# Two helices on a TfoX domain: reading an interface one side chain at a time

The starting design is an 83-residue minibinder that lays two helices, joined by a proline-rich linker, against a TfoX C-terminal domain-containing protein from Planctomycetota. Every structure here is computed, and every verdict on binding comes from a prediction of the interface, not a measurement.

Target sequence: MPDDCTPIAQLRNLGVACERDLNAVQIYTLGDIKELGIEKTFEVLMLGRIARGARHRNGGGTTFNAVYLYALYGAVHDIDWRAIPDVKKSRFKELTARMRKEHGS

Starting design: MRRRRRRRRISRRRHRRILRFFEELYRQFKRLAERAAAAAAAAGGPPPPPPPPPPPAAGDTAAGRTLRIIQRYREDYMAFLRQ

Predicted complex (target, then binder):
């Protein structure tokens, strides 16, 4: 089990691209994700991507993919993102659907 | 012309929703940062004397750091919309 000081890219399900996005919003370690919680981490991750991407070819596009939530959950619990509990998948899909409705294309 | 008007109207509505997202997230993270700061003060007593500047990732709670970046992104987005 990774410790709370583990950098994002060293966590299961997450890589250097996700680490760049999270570092851009001042989230650097597993402990940071645990402090904020998975859903708040996802919300600020998406907000940062929107803020940086709103001026690009991909500005305002659909960036609210539930797979990010699966990946974050698995990183915190050390579980492959494909294998997270179905009840969590359903909750995360509801969250992303709401965010797309409120902020998506 | 009609297609242009529809895209412009959708864009303004989307921008208002994005700004509301910034505001809502700012409020939520302000509460998180206040709770985190109170917990750190209670656990550690008085804050230590300020050290030399640490690496950018150190020093503050994640909630506090993200609150500040949310505010920065909101300000930048507002400035972008004015252009």
């Amino acid at each position: 089990m990774p410790d709370d000081c583990t950098p994002i890219a060293q966590l299961r399900n997450l890589g250097v691209a996700c680490e760049r996005d999270l570092n851009a919003v001042q989230i650097y370690t597993l402990g940071d994700i645990k402090e904020l919680g998975i859903e708040k981490t996802f919300e600020v991750l998406m907000l940062g991507r929107i803020a940086r991407g709103a001026r690009h070819r991909n500005g305002g596009g659909t960036t609210f993919n539930a797979v990010y939530l699966y990946a974050l959950y698995g990183a915190v619990h050390d579980i492959d993102w494909r294998a997270i509990p179905d009840v969590k998948k359903s909750r995360f899909k509801e969250l992303t659907a709401r965010m797309r409705k409120e902020h998506g294309s | 012309m009609r297609r242009r008007r529809r895209r412009r109207r959708i864009s303004r509505r989307r921008h208002r929703r994005i700004l509301r997202f910034f505001e809502e997230l700012y409020r939520q993270f302000k509460r998180l940062a206040e709770r985190a700061a109170a917990a750190a003060a209670a656990a550690g007593g008085p804050p230590p004397p300020p050290p030399p500047p640490p690496p950018p990732a150190a020093g503050d709670t994640a909630a506090g750091r993200t609150l500040r970046i949310i505010q920065r992104y909101r300000e930048d987005y507002m400035a972008f919309l004015r252009q």

On helix 1, the binder's Ile18, Phe21, Phe22, Leu25 and Phe29 cover a hydrophobic strip that includes the target's Leu36, Val44, Leu47 and Ile50. Binder Arg17 and Gln28 add hydrogen bonds at the edges. Helix 2 begins beside the target's acidic Asp32 and Glu35, passes its Ile27 and Val25, and reaches its Ala54 and Arg55. Each trial makes one change to the best design so far and is judged against that design.

## The phenylalanines of helix 1

Trial 1, Phe29→Gln, gives a poorer predicted binder. The original ring rests against the target's Leu36, Lys40 and Val44, whose side chains offer plenty of hydrocarbon surface. The variant cannot be placed reliably on the target, so its contacts are unknown, but a polar amide is probably a poor match for this greasy patch. Phe29 stays.

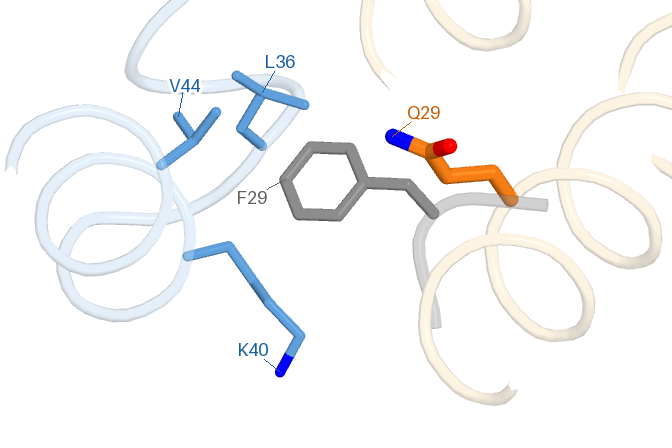
Phe29→Gln laid onto the earlier pose, with the old side chain gray, the new one orange, and target Leu36, Lys40 and Val44 blue. The close-ups each come from a single predicted structure, whose polar contacts are dashed; the text counts only contacts that most of the models share.

Trial 2 makes Phe22→Lys, and the design ranks far lower. Phe22 lies on the target's Leu47, in the middle of the hydrophobic strip, and with lysine no trustworthy binding arrangement emerges. Burying a charge without a partner is costly, which likely adds to the loss of the ring. The change is dropped.

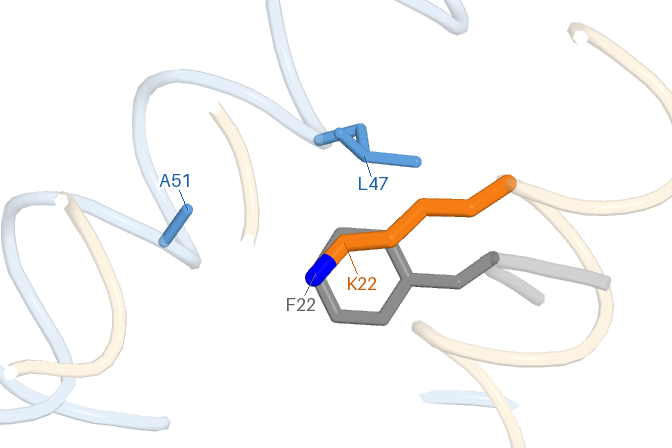
Phe22→Lys overlaid on the earlier pose, beside target Leu47 and Ala51.

## The start of helix 2 and the patch around target Val44

With Arg65→Val, trial 3 is predicted to bind more weakly. The arginine forms a salt bridge with the target's Asp32, hydrogen-bonds to the backbone of its Gln26, and leans on its Gln26 and Tyr28. The variant's placement is uncertain, plausibly because short, nonpolar valine offers neither the reach nor the charge. The starting design remains the best so far.

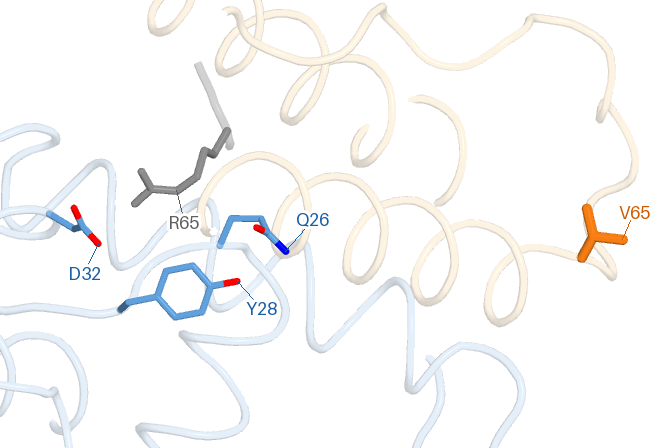
Arg65→Val superimposed on the earlier pose, with target Gln26, Tyr28 and Asp32.

Trial 4, Thr66→Val, ranks higher. Threonine touches the target's Ile27, while valine touches both Ile27 and Val44. The side chains have nearly the same shape, so the likely benefit is a methyl group replacing a hydroxyl in nonpolar surroundings. The gain comes even though binder Leu25 and Phe29 lose touch with target Val44, and binder Arg65 with target Tyr28. Val66 is carried forward.

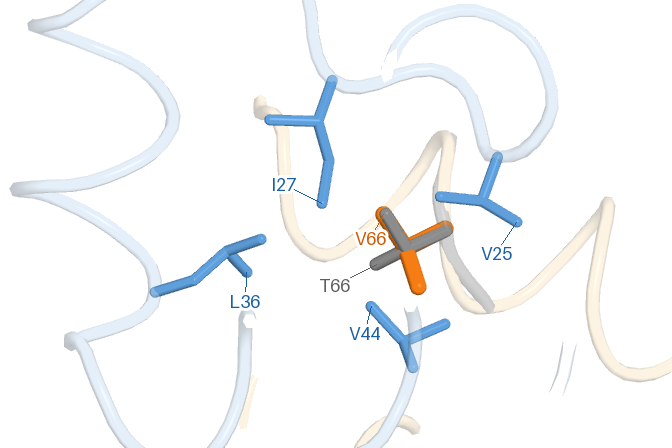
Thr66→Val among target Val25, Ile27, Leu36 and Val44.

In trial 5, Leu25→Phe makes a poorer predicted binder. Both side chains meet the target's Glu43 and Leu47, so the ring finds no new partner. Contacts elsewhere come and go: binder Phe29 regains target Val44, for example, while binder Ile70 loses it. The extra bulk may disturb how the helices sit, and Leu25 is retained.

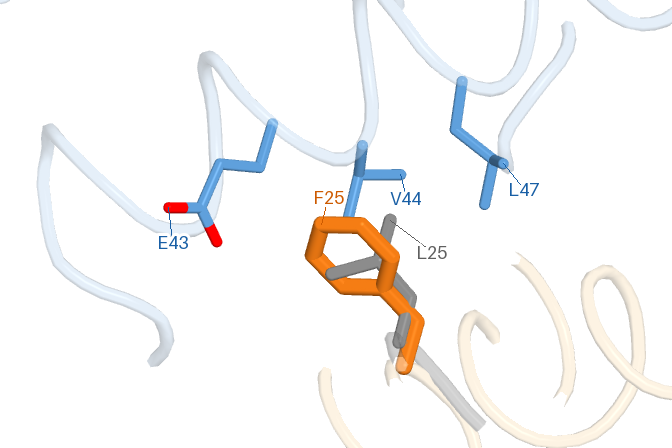
Leu25→Phe next to target Glu43, Val44 and Leu47.

Trial 6 introduces Ala62→Ser and is predicted to bind much more weakly. At the start of helix 2, the alanine nestles against the target's Asp32 and Leu36 while its backbone hydrogen-bonds to target Glu35. The serine variant has no dependable pose. Perhaps this spot lacks room for a hydroxyl, or leaves it without a partner. Ala62 stays.

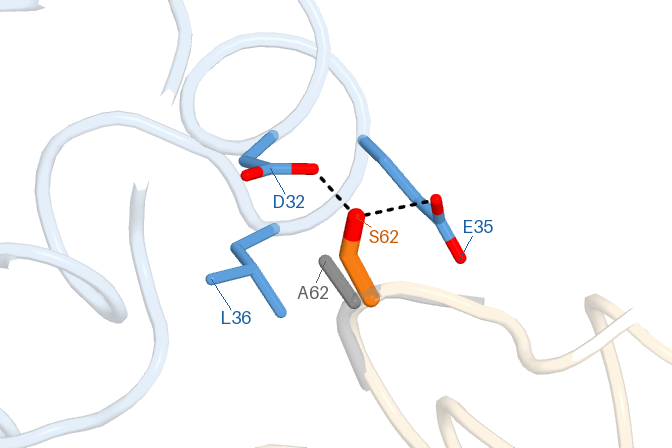
Ala62→Ser with target Asp32, Glu35 and Leu36.

Arg3→Glu, in trial 7, leaves the ranking about the same. This position lies near the binder's N-terminus, and neither side chain makes lasting contact with the target. That probably explains why even a charge reversal passes unnoticed. The change is not kept.

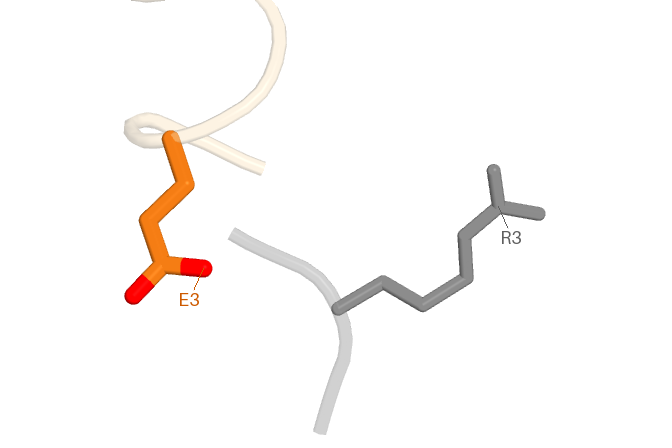
Arg3→Glu, with the old binder laid onto the new pose and no target residue near enough to draw.

Trial 8, Ile70→Ser, produces a far poorer predicted binder. Ile70 sits a helical turn beyond the binder's Val66 and, like it, presses on the target's Val44. The prediction cannot settle where the variant sits. A small polar serine presumably leaves a gap in this hydrophobic cluster, and may also make the helix less stable. Ile70 remains.

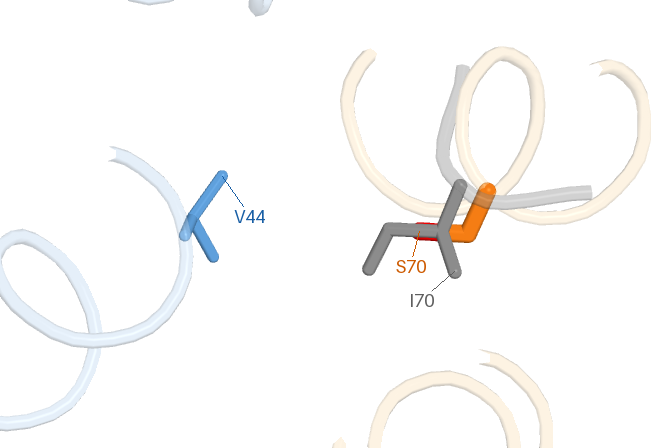
Ile70→Ser beside target Val44.

## Along helix 1

Trial 9 makes Arg17→Glu and ranks about level with the best design so far. The arginine donates a hydrogen bond to the backbone of the target's Gly104, whereas glutamate holds no steady contact. Elsewhere, binder Phe29 and Ile70 pick up target Val44 and Leu47 respectively, and binder Tyr73 loses target Val25 and Arg52. These shifts may roughly cancel, and the change is set aside.

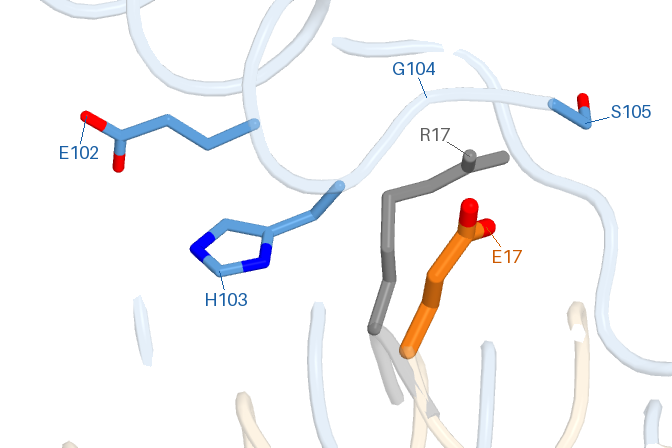
Arg17→Glu near target Glu102, His103, Gly104 and Ser105.

In trial 10, Leu25→Ile leaves predicted binding essentially unchanged. Isoleucine meets the target's Glu43 and Leu47 just as leucine does, and additions elsewhere, including a hydrogen bond from binder Glu24 to target His103, bring no clear benefit. Taken with the phenylalanine trial, this suggests a site suited to a medium aliphatic side chain, however it branches. Leu25 stays.

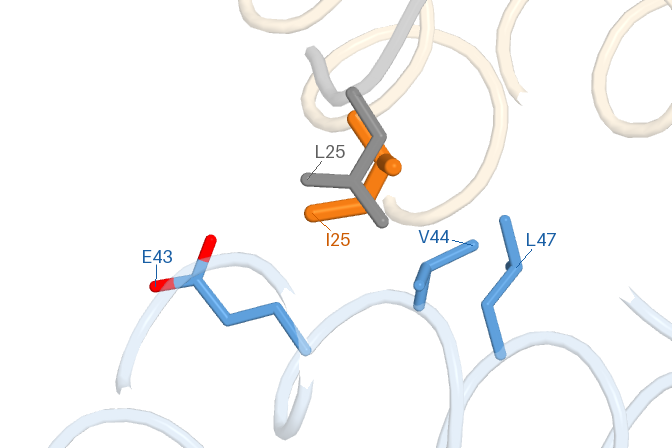
Leu25→Ile with target Glu43, Val44 and Leu47.

Trial 11, Ala36→Glu, ranks lower. The binder's alanine has no regular contact with the target, but the longer glutamate reaches the target's Glu35 and puts negative charges side by side. Repulsion is the likely cause, showing how a position outside the interface can become a liability when its side chain grows. Ala36 is retained.

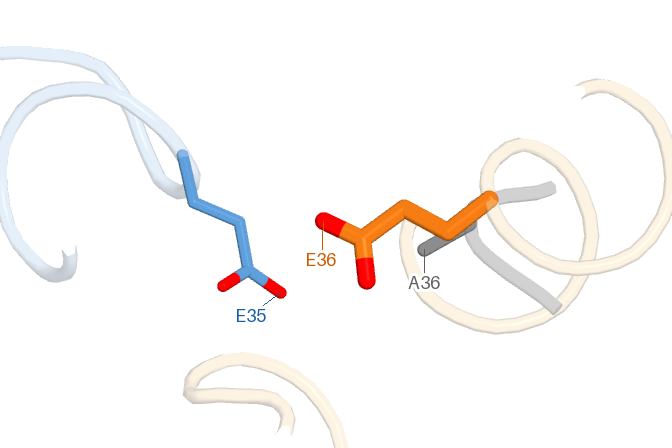
Ala36→Glu beside target Glu35.

With Arg8→Lys, trial 12 is neither a better nor a poorer predicted binder. Both residues are positively charged, and neither engages the target consistently from this early part of helix 1. Binder Phe29 regains target Val44, to no evident effect. The design with only Thr66→Val is still the best so far.

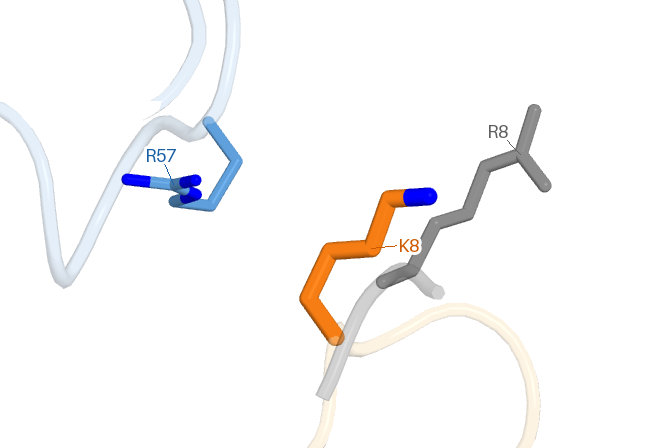
Arg8→Lys with target Arg57.

## Helix 2 and the hydrophobic centre

Trial 13, Tyr73→Trp, is predicted to bind more weakly. Either ring lies against the target's Val25, Leu47, Gly48 and Ala51, but only tyrosine hydrogen-bonds to the target's Arg52 and Ala24 backbone. Binder Ile69 also slips off target Val25. The larger ring seems to give up polar interactions without finding anything new, so Tyr73 stays.

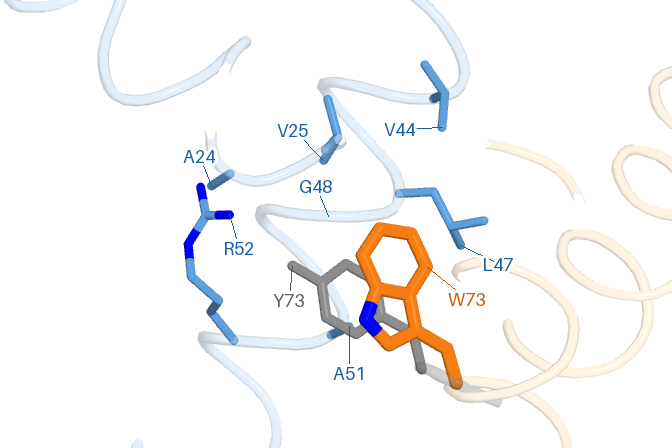
Tyr73→Trp among target Ala24, Val25, Val44, Leu47, Gly48, Ala51 and Arg52.

In trial 14, Arg65→Ser ranks far lower. The variant yields no reliable complex, and serine is probably too short to span the target's Asp32 and Gln26 backbone as arginine does. With both a small nonpolar and a small polar replacement faring badly, length and positive charge appear to be what matter here. Arg65 is kept.

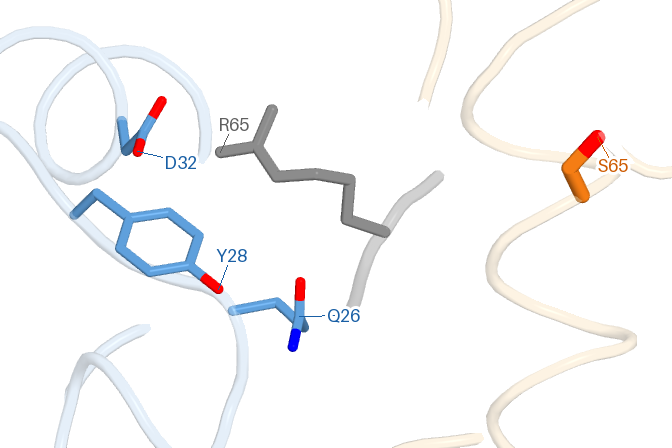
Arg65→Ser laid onto the earlier pose, with target Gln26, Tyr28 and Asp32.

Trial 15 makes Phe29→Leu, with about the same predicted binding. In the best design so far, the ring contacts the target's Leu36 and Lys40. Leucine contacts target Val44 instead, while binder Leu25 spreads onto target Lys40 and Val44. Since glutamine ranks lower here and leucine does not, hydrophobic character seems more important than aromaticity. The change is not adopted.

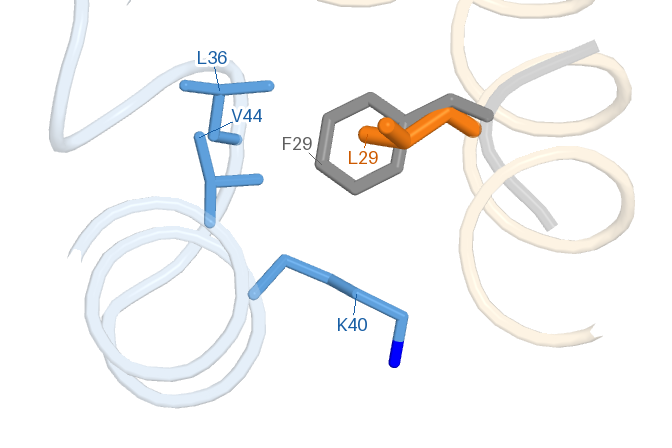
Phe29→Leu beside target Leu36, Lys40 and Val44.

Trial 16, Ile69→Trp, gives a better predicted binder. Isoleucine reaches only the target's Val25 and Gln26. Tryptophan keeps those, extends to target Val44, Leu47 and Gly48, and hydrogen-bonds to the backbone of target Ala24, a bond that binder Tyr73 gives up. Binder Ile70 leaves target Val44 as binder Leu25 and Phe29 return to it.

The indole probably suits this site because its broad face can fill the space beside a glycine, which has no side chain, while its NH can donate to a backbone carbonyl. Trp69 joins Val66 in the best design so far.

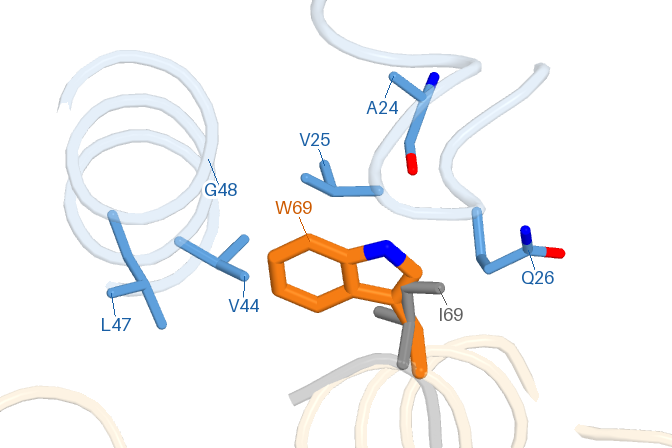
Ile69→Trp among target Ala24, Val25, Gln26, Val44, Leu47 and Gly48.

With Trp69→Val, trial 17 ranks lower. Valine touches only the target's Val25 and Gln26, as isoleucine does, and the hydrogen bond disappears. Binder Ile70 and Tyr73 take over contact with target Val44, Leu47 and Gly48, apparently without making up the loss. This supports the idea that the indole's reach and hydrogen bond are useful, and Trp69 stays.

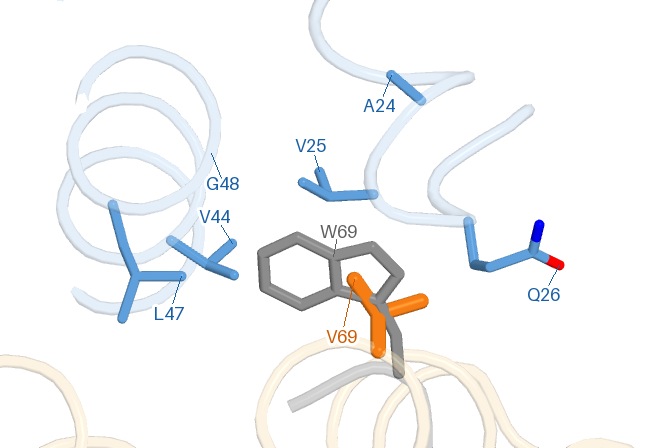
Trp69→Val with target Ala24, Val25, Gln26, Val44, Leu47 and Gly48.

## The polar rim

Trial 18 makes Arg17→Glu in the design carrying Trp69, and the result is a poorer predicted binder. The hydrogen bond to the target's Gly104 backbone is again lost, as are the contacts of binder Pro54 with target Tyr28 and binder Tyr77 with target Ala51. The same change is neutral in trial 9, where new hydrophobic contacts may compensate; here none appear. Arg17 remains.

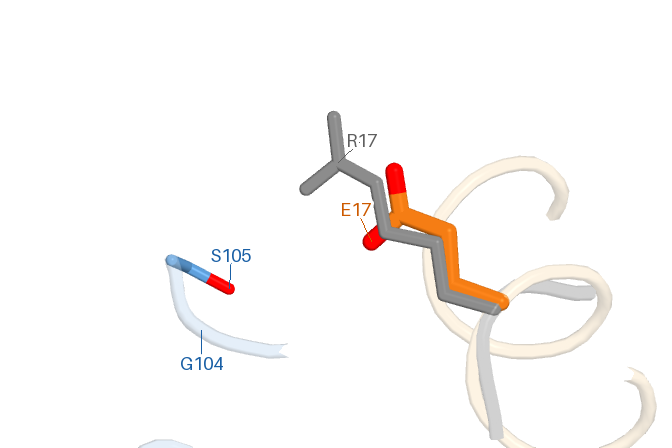
Arg17→Glu near target Gly104 and Ser105.

Trial 19, Gln28→Tyr, is predicted to bind more tightly. The binder's glutamine both touches and hydrogen-bonds to the target's Lys40, and tyrosine keeps the touch without the bond. Other contacts fade too, including that of binder Trp69 with target Val44. An aromatic ring can lie favorably along a lysine, but the contacts alone do not explain the gain. The change is carried forward.

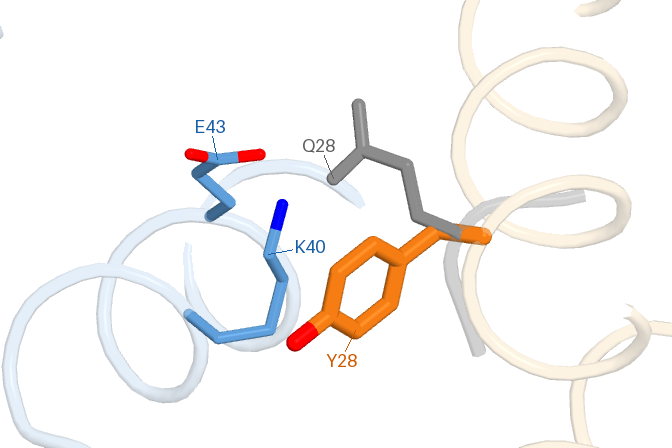
Gln28→Tyr beside target Lys40 and Glu43.

## The whole interface

The best design overall carries Gln28→Tyr/Thr66→Val/Ile69→Trp. It ranks far higher than the starting design, and its interface is predicted with confidence.

Final design: MRRRRRRRRISRRRHRRILRFFEELYRYFKRLAERAAAAAAAAGGPPPPPPPPPPPAAGDTAAGRVLRWIQRYREDYMAFLRQ

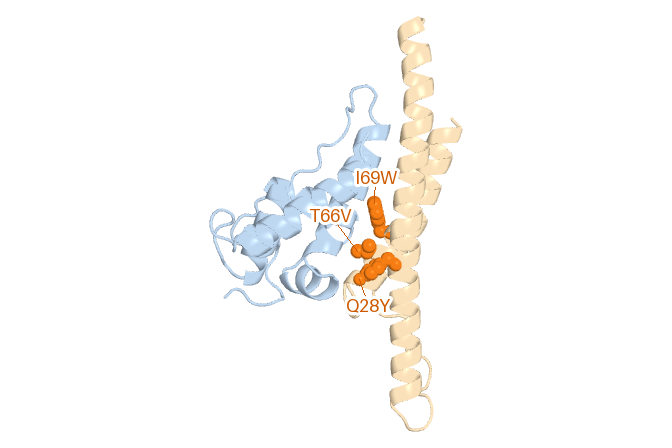
The final complex, with the target pale blue, the binder pale orange, and the changed binder side chains Tyr28, Val66 and Trp69 as orange spheres.

The predictions favor a binder that covers the target's Val25, Ile27, Leu36, Val44 and Leu47 with hydrophobic side chains. On helix 1, that means phenylalanine at 22, leucine or isoleucine at 25, and phenylalanine or leucine at 29. Binder Ile18 and Phe21 extend this face, though no trial tests them. On helix 2, it means valine at 66, isoleucine at 70, and tryptophan at 69, which also hydrogen-bonds to the target's backbone.

Around that centre, the favored binder keeps a small alanine at 62 and a long, positive arginine at 65, both facing target Asp32. It has tyrosine at 73, tyrosine at 28 against target Lys40, and, at least once Trp69 is present, arginine at 17 reaching the target's C-terminal backbone. Binder positions 3 and 8 are indifferent to the changes tried.

The predictions argue against polar or charged replacements at binder positions 22, 29 and 70, serine at 62, a short side chain at 65, and a negative charge at 36 beside target Glu35. They also favor added bulk only selectively: it helps at binder positions 28 and 69, but phenylalanine at 25 and tryptophan at 73 are best avoided.